# A helical minibinder against a TfoX N-terminal domain

The starting design was a 93-residue helical minibinder, set against a TfoX N-terminal domain-containing protein from Rhodobacterales.

The target sequence: MATDPGFLEFAHDLFAPLGPITTKRLFGGTGLYVGDAMFAAIINDIIYMKADGALIDAYQGEGSEPFSYGSKTGTRVIPGLTSLPEAALDDPEEALTWARKSLICAEETAARKRAKAR

The starting binder: SEREYYRYLRRKFYRWFNELREIAERLGEEELYEEQFNEQVVEEFLDFFKESVRYYEDLSEEDLLEDAEYFLKEFREVFEEVKEEIYEEARRR

A model of the two together, with the target as the first chain:
Amino acid sequence: MATDPGFLEFAHDLFAPLGPITTKRLFGGTGLYVGDAMFAAIINDIIYMKADGALIDAYQGEGSEPFSYGSKTGTRVIPGLTSLPEAALDDPEEALTWARKSLICAEETAARKRAKAR
Amino acid sequence: SEREYYRYLRRKFYRWFNELREIAERLGEEELYEEQFNEQVVEEFLDFFKESVRYYEDLSEEDLLEDAEYFLKEFREVFEEVKEEIYEEARRR
């Protein structure tokens, strides 16, 4: 399923100061990239931010929840995709502060993948 | 095991990835293919599978299979959507 164009535009505008953003298909939604680093994804009209380690905890402290999906044996989560805090949706500077942290995480992940591929 | 299902998903995803690449090349739509679906997308799906299964301790083989089937289904849906767009764009030319 394609992401709603209006919501995609909103997310693009919100994160535009990070740099040139490109998009690719992911989970029936859209992955958001700066360079080869996927720093966020839009799935079911929710903005999920890339995170690992302590950043996951920081997001959760502000009410963020991981992307989840159902299976026959229960709900599964992807902890490294955690929702942008509600407060940040109405505060572009707060959203960018979070997004810069997520981009660092995504860039480190991308760099490790490039090193292993060599 | 996690490792066996990871290898299974990797083989399936790269088979579909290569099929899409061949279709796009044959139809002259390489830019659309690269724009929407490339090796980065394949690796993101695989990383998310690992991340999901490693979050839980002691997943049964049934749980691992269901998780693998979820990722397989989601990847296949993206593959089919991109394939359709490649064919549709080729028809417009």
């Amino acid at each position: 399923m394609a992401t709603d164009p209006g919501f995609l535009e909103f997310a693009h505008d919100l994160f535009a100061p990070l740099g040139p953003i490109t998009t690719k298909r992911l989970f029936g939604g859209t992955g958001l990239y700066v360079g080869d680093a996927m720093f966020a994804a839009i799935i079911n009209d929710i903005i999920y931010m890339k995170a690992d380690g302590a950043l996951i905890d920081a997001y959760q402290g502000e009410g963020s929840e991981p992307f989840s999906y159902g299976s026959k044996t229960g709900t599964r989560v992807i902890p490294g995709l955690t929702s942008l805090p509600e407060a940040a949706l109405d505060d572009p500077e707060e959203a960018l502060t979070w997004a810069r942290k997520s981009l660092i995480c995504a860039e480190e992940t991308a760099a490790r993948k490039r090193a292993k591929a060599r | 095991s996690e490792r066996e299902y990871y290898r299974y998903l990797r083989r399936k995803f790269y088979r579909w990835f290569n099929e899409l690449r061949e279709i796009a090349e044959r139809l002259g739509e390489e830019e659309l293919y690269e724009e929407q679906f490339n090796e980065q997308v394949v690796e993101e799906f695989l990383d998310f599978f690992k991340e999901s299964v490693r979050y839980y301790e002691d997943l049964s083989e049934e749980d691992l299979l269901e998780d693998a089937e979820y990722f397989l289904k989601e990847f296949r849906e993206v593959f089919e959507e991109v394939k359709e767009e490649i064919y549709e764009e080729a028809r417009r030319r």

The binder's third and fourth helices made most of the contacts. Their aromatic side chains gathered around the target's Leu26, Phe27, Tyr69 and Ile78, while acidic ones met its Arg25, Arg76 and Lys113. The second helix added hydrogen bonds to the target's Lys24 and Arg25.

Structures and outcomes here were computed, not measured, with each change judged by how its predicted interface scored. Every round began from the best design so far, the baseline.

## Along the target's long loop

Round 1 made two changes to the binder, D63E and Y70W. Asp63 had met the target's Thr73 and Arg76, and Tyr70 had rested on its Phe27 and Tyr69. The pair was predicted to strengthen binding and became the baseline. Glu63 kept only packing against Thr73, while Trp70 held both aromatic partners and reached the target's Phe67. The broader ring plausibly covered more nonpolar surface, though neither change was tested alone.

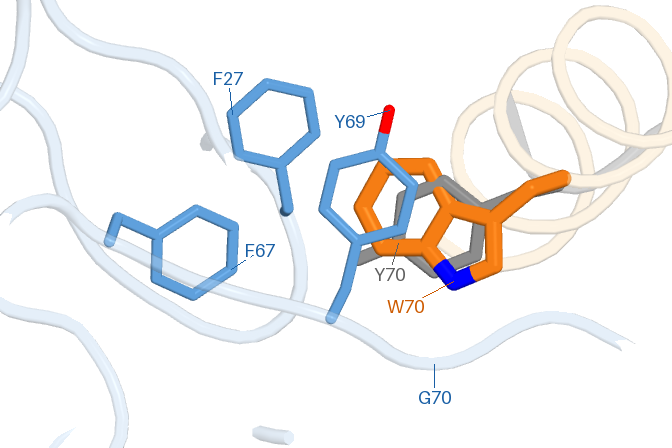
Y70W beside target Phe27, Phe67 and Tyr69, with the old side chain gray, the new one orange and target residues blue. Dashes in these pictures mark polar contacts in a single prediction; the description keeps to bonds found in a majority of the models.

Round 2 combined Q40R and Y56L. Gln40 had touched the target's Tyr33 and Asp36, while Tyr56 had lain on its Arg76 and hydrogen-bonded to the backbone of Thr75 and Val77. This design was far inferior by the score. It could not be placed on the target with confidence, so blame remained unassigned, although leucine cannot supply tyrosine's side-chain hydrogen bonds.

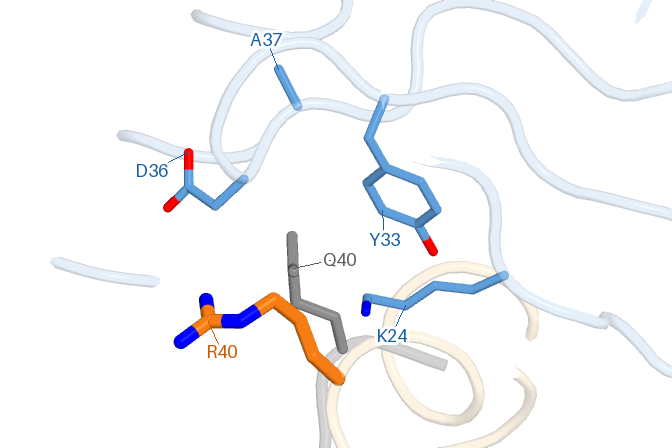
Q40R with target Lys24, Tyr33, Asp36 and Ala37.

In round 3, Y55G removed a ring that had covered the target's Val77 and Pro79. Predicted binding weakened sharply. Glycine made no lasting contact, and the binder's Ser52 lost its hydrogen bond to the Val77 backbone. Lost packing and a more flexible helix probably both contributed.

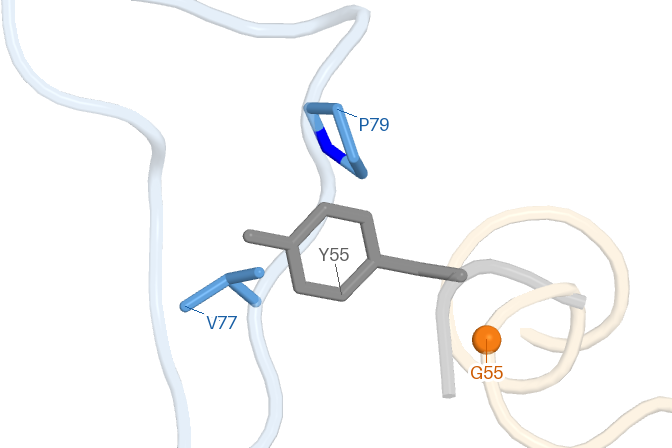
Y55G with target Val77 and Pro79.

Round 4 tried L59Q, at a loop residue that had only grazed the target's Arg76. The change was predicted to be neutral and was not kept. Gln59 did hydrogen-bond to Arg76, but such a bond at the rim may gain little over bonding to water.

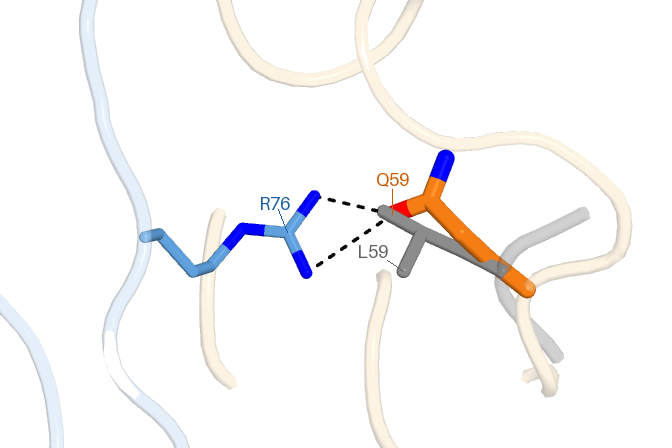
L59Q with target Arg76.

## The aromatic center and its borders

Round 5 paired E35Y with W70F. Glu35 had made a backbone hydrogen bond to the target's Lys24, and Trp70 had spanned its Phe27, Phe67 and Tyr69. The result was expected to reduce affinity. Tyr35 preserved the backbone bond, but Phe70, like the original tyrosine, missed Phe67. That again suggested a benefit from the larger ring, without excluding a cost from Tyr35.

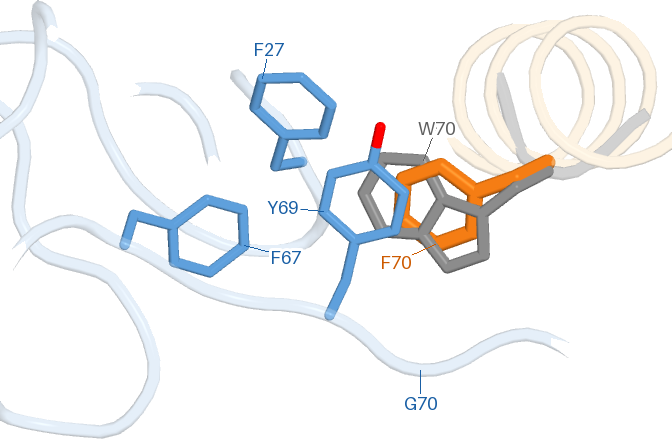
W70F with target Phe27, Phe67, Tyr69 and Gly70.

Round 6 brought E43Q and F48V. Glu43 had brushed the target's Lys113, whereas Phe48 had nestled among its Leu26, Phe27, Met38, Ile78 and Leu81. The variant was predicted to bind much worse. Gln43 had no stable partner, and Val48 reached only Phe27 and Ile78. An underfilled pocket was the likelier cause, especially as valine also suits helices poorly.

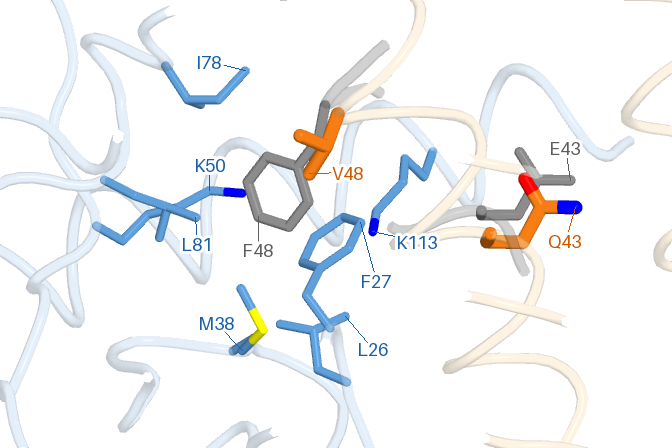
F48V and E43Q with target Leu26, Phe27, Met38, Ile78, Leu81 and Lys113.

Round 7 introduced D67I, where the aspartate had hydrogen-bonded to the target's Tyr69 and packed against both Tyr69 and Arg76. Superior by the score, it became the new baseline. Ile67 lay against Arg76, which now formed a salt bridge with the binder's Glu63. Isoleucine may have fitted the arginine's hydrocarbon stem while sparing the cost of partly burying a charge.

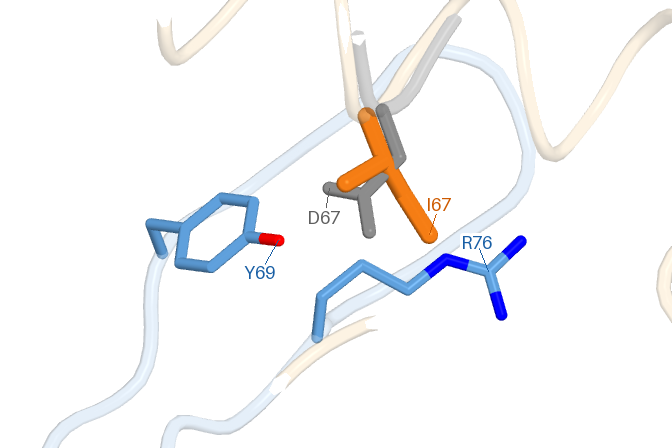
D67I with target Tyr69 and Arg76.

## Polar contacts around the rim

Round 8 joined E35D to E51G. Glu35 had by then only skimmed the target's Thr23 and Lys24, while Glu51 had packed on its Ile78 and Pro79 and hydrogen-bonded to the Gly80 backbone. Together they were predicted to be deleterious. Asp35 remained marginal, and Gly51 scarcely reached Pro79, so the missing side chain at 51 seemed the likelier explanation.

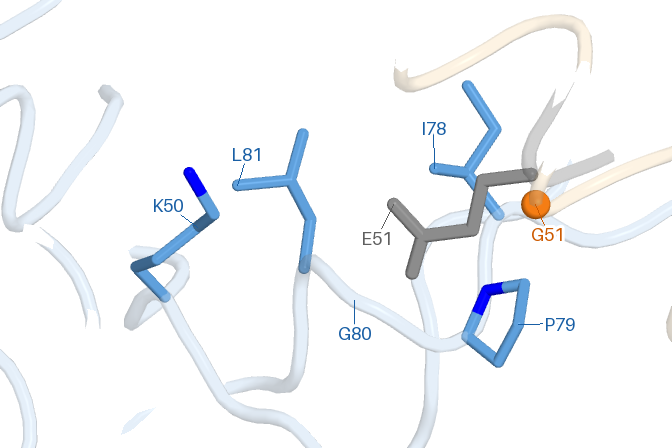
E51G with target Ile78, Pro79 and Gly80.

In round 9 the changes were D47E and Y56E. Asp47 had formed a salt bridge with the target's Lys113, and Tyr56 had held the stretch from Thr75 to Val77. The pair was predicted to weaken binding. Glu47 hardly met Lys113, and Glu56 traded ring packing and backbone hydrogen bonds for a salt bridge to Arg76. Either loss could have mattered, and the new charge pair apparently did not compensate.

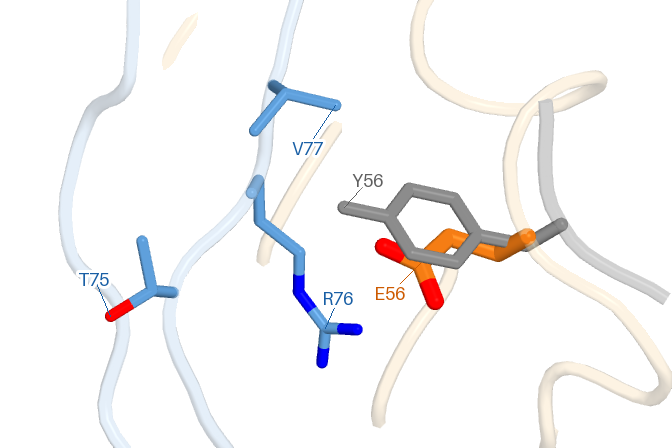
Y56E with target Thr75, Arg76 and Val77.

Round 10 tested I67L with E81W. Ile67 had leaned on the target's Arg76, and Glu81 had paired with its Arg25. Expected affinity fell steeply. Leu67 made only glancing contacts, Trp81 packed on Arg25 without balancing its charge, and the binder's Gln36 lost its backbone bond to that arginine. Side-chain shape at 67, charge at 81, or both may have been responsible.

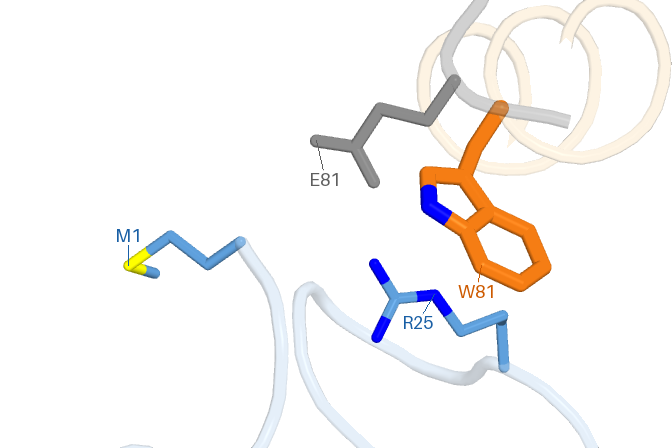
E81W with target Met1 and Arg25.

## The inner face of the third helix

Round 11 made F48L and S52A. Phe48 had filled the target's hydrophobic pocket, and Ser52 had hydrogen-bonded to its Tyr69 and the Val77 backbone. This design was inferior by the score. Leu48 retained Leu26, Phe27 and Leu81 but lost Met38 and Ile78, while Ala52 made neither hydrogen bond. As with valine, a smaller residue seemed to underfill the pocket, although the missing hydroxyl may have shared the blame.

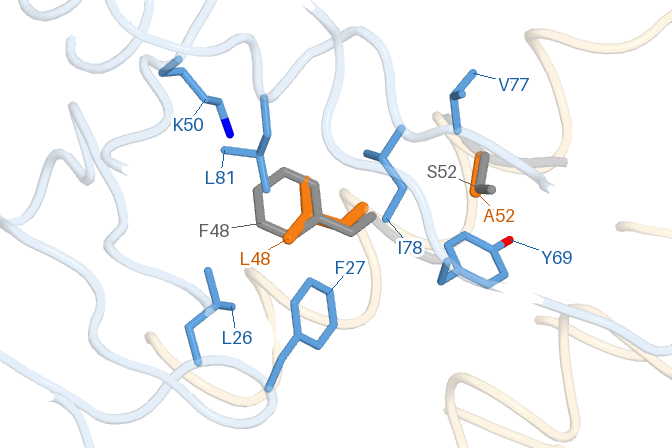
F48L and S52A with target Leu26, Phe27, Tyr69, Val77, Ile78 and Leu81.

Round 12 turned to Val41, which had packed against the target's Lys24, with V41Q. The variant was predicted to bind worse. Gln41 kept that contact and added hydrogen bonds to the target's Tyr33 and Arg25 backbone, but the binder's Asn38 came off Lys24. The site may prefer a compact nonpolar group despite the bonds on offer.

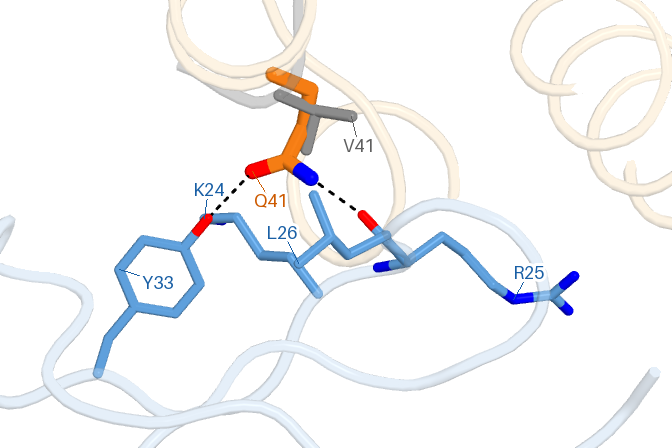
V41Q with target Lys24, Arg25, Leu26 and Tyr33.

Round 13 combined E35D with E44L. Glu35 had lightly touched the target's Thr23 and Lys24, and Glu44 had lain on its Met38 while pairing with Lys113. The combination was predicted to be strongly deleterious. No reliable binding arrangement emerged, leaving no contacts to explain the drop, though leucine could not have kept the salt bridge.

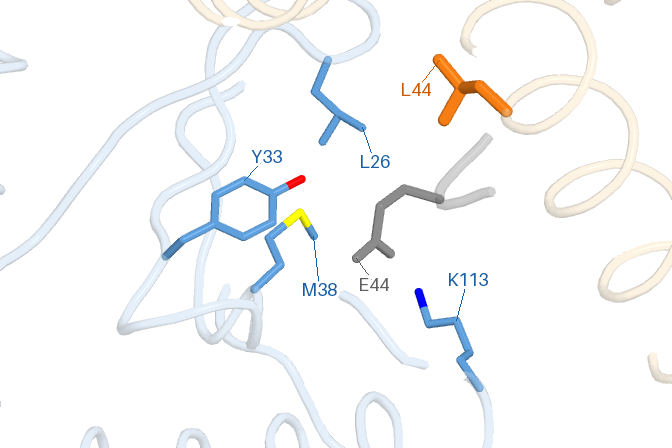
E44L laid onto the baseline's pose, with target Leu26, Tyr33, Met38 and Lys113.

In round 14, V41D put an acid where valine had met the target's Lys24. It was expected to reduce affinity greatly. Asp41 formed a salt bridge with that lysine, but the binder's Gln36, Asn38 and Gln40 all lost contacts. Together with the glutamine result, this suggested that polar groups fit poorly here, and a charged one especially so.

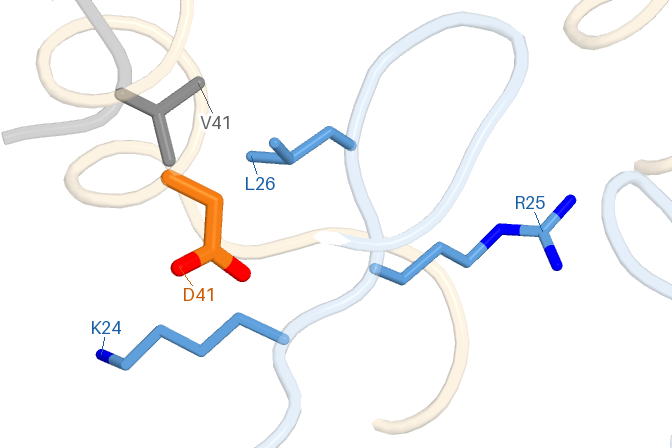
V41D with target Lys24, Arg25 and Leu26.

Round 15 applied E44L alone, replacing the glutamate that had linked the target's Met38 and Lys113. Predicted binding was far weaker, and the binder's placement was again uncertain. This change was therefore enough to account for round 13. The position probably needed the carboxylate as well as a hydrocarbon stem.

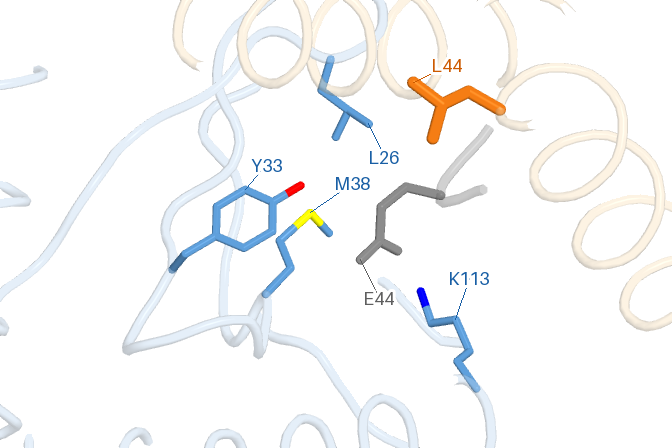
E44L on its own, laid onto the baseline's pose beside target Met38 and Lys113.

## Along the fourth helix

Round 16 tried F71M, at a ring that had sat among the target's Phe27, Tyr69 and Ile78. The change was predicted to weaken binding. Met71 lost Phe27 and only skirted the other two, suggesting that a flexible chain could not stand in for a flat aromatic face.

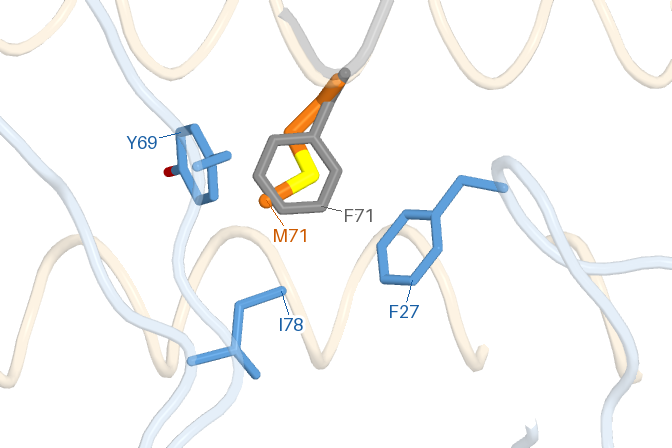
F71M with target Phe27, Tyr69 and Ile78.

In round 17, E63L replaced the glutamate that had been paired with the target's Arg76. The design proved inferior by the score. Leu63 still packed on the arginine, but with position 67 already nonpolar, the binder had probably given up a useful countercharge.

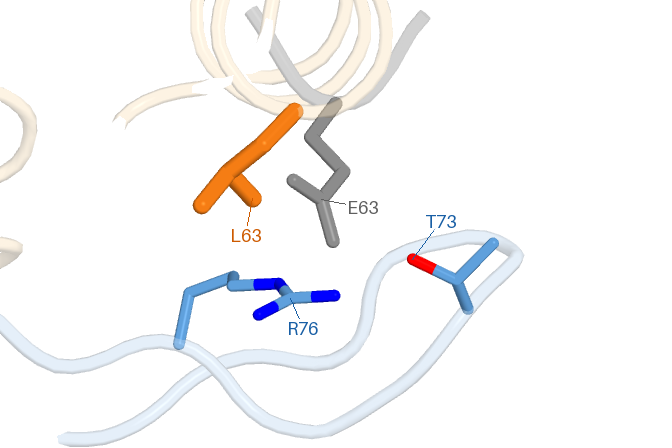
E63L with target Thr73 and Arg76.

Round 18 made V82K, where valine had rested against the target's Arg25. This was predicted to be deleterious. Lys82 still touched Arg25, but that arginine lost its salt bridge to the binder's Glu85 and its backbone bond to Gln36. Repulsion between the positive charges was a plausible cause.

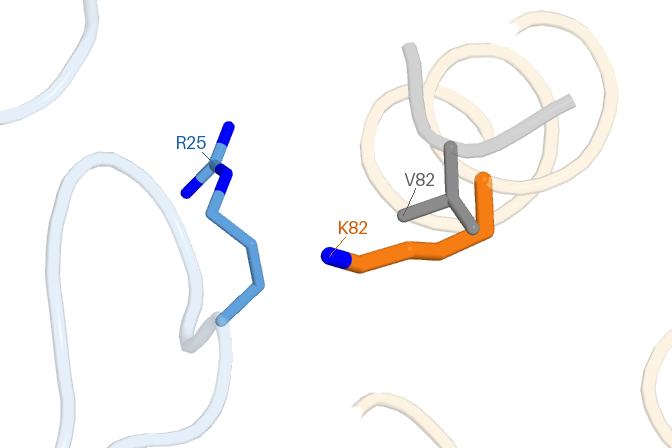
V82K with target Arg25.

## What the target wants

The best design was the baseline from round 7, carrying D63E, D67I and Y70W. It was far superior to the start by the score, and its interface was predicted with confidence.

Its sequence: SEREYYRYLRRKFYRWFNELREIAERLGEEELYEEQFNEQVVEEFLDFFKESVRYYEDLSEEELLEIAEWFLKEFREVFEEVKEEIYEEARRR

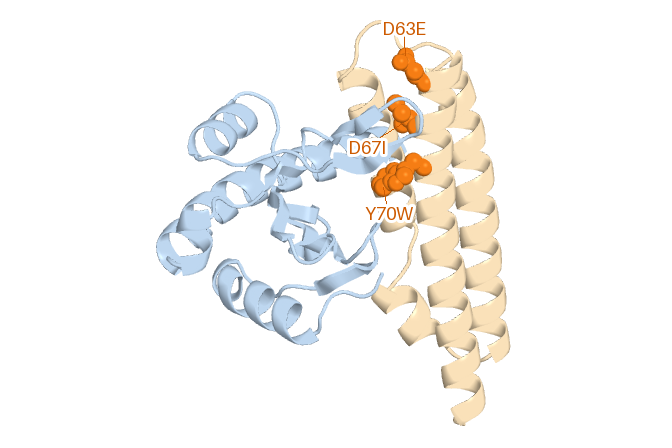
The final complex, with the target pale blue, the binder pale orange and side chains that differ from the start as orange spheres.

The predictions favored a broad aromatic center on the binder: Phe48 in the target's hydrophobic pocket, Phe71 and Trp70 over its Phe27 and Tyr69, and Tyr55 on its Val77 and Pro79. The binder's Glu51, Ser52 and Tyr56 supplied hydrogen bonds to the target's backbone. The evidence for those three, as for Phe48 and Trp70, came only from paired changes.

Around that center, the predictions favored acids facing the target's basic side chains: Glu44 toward Lys113, Glu63 toward Arg76 and, less certainly, Asp47 toward Lys113 and Glu81 toward Arg25. Nonpolar, branched residues suited the positions beside those same kinds of side chain, with Val41 at the target's Lys24, Ile67 at its Arg76 and Val82 at its Arg25.

The predictions argued against shrinking the aromatics, making the paired acids hydrophobic, putting a polar group at binder position 41 or bringing positive charge near the target's Arg25. A new hydrogen bond or salt bridge was not enough when it came at the cost of an existing fit.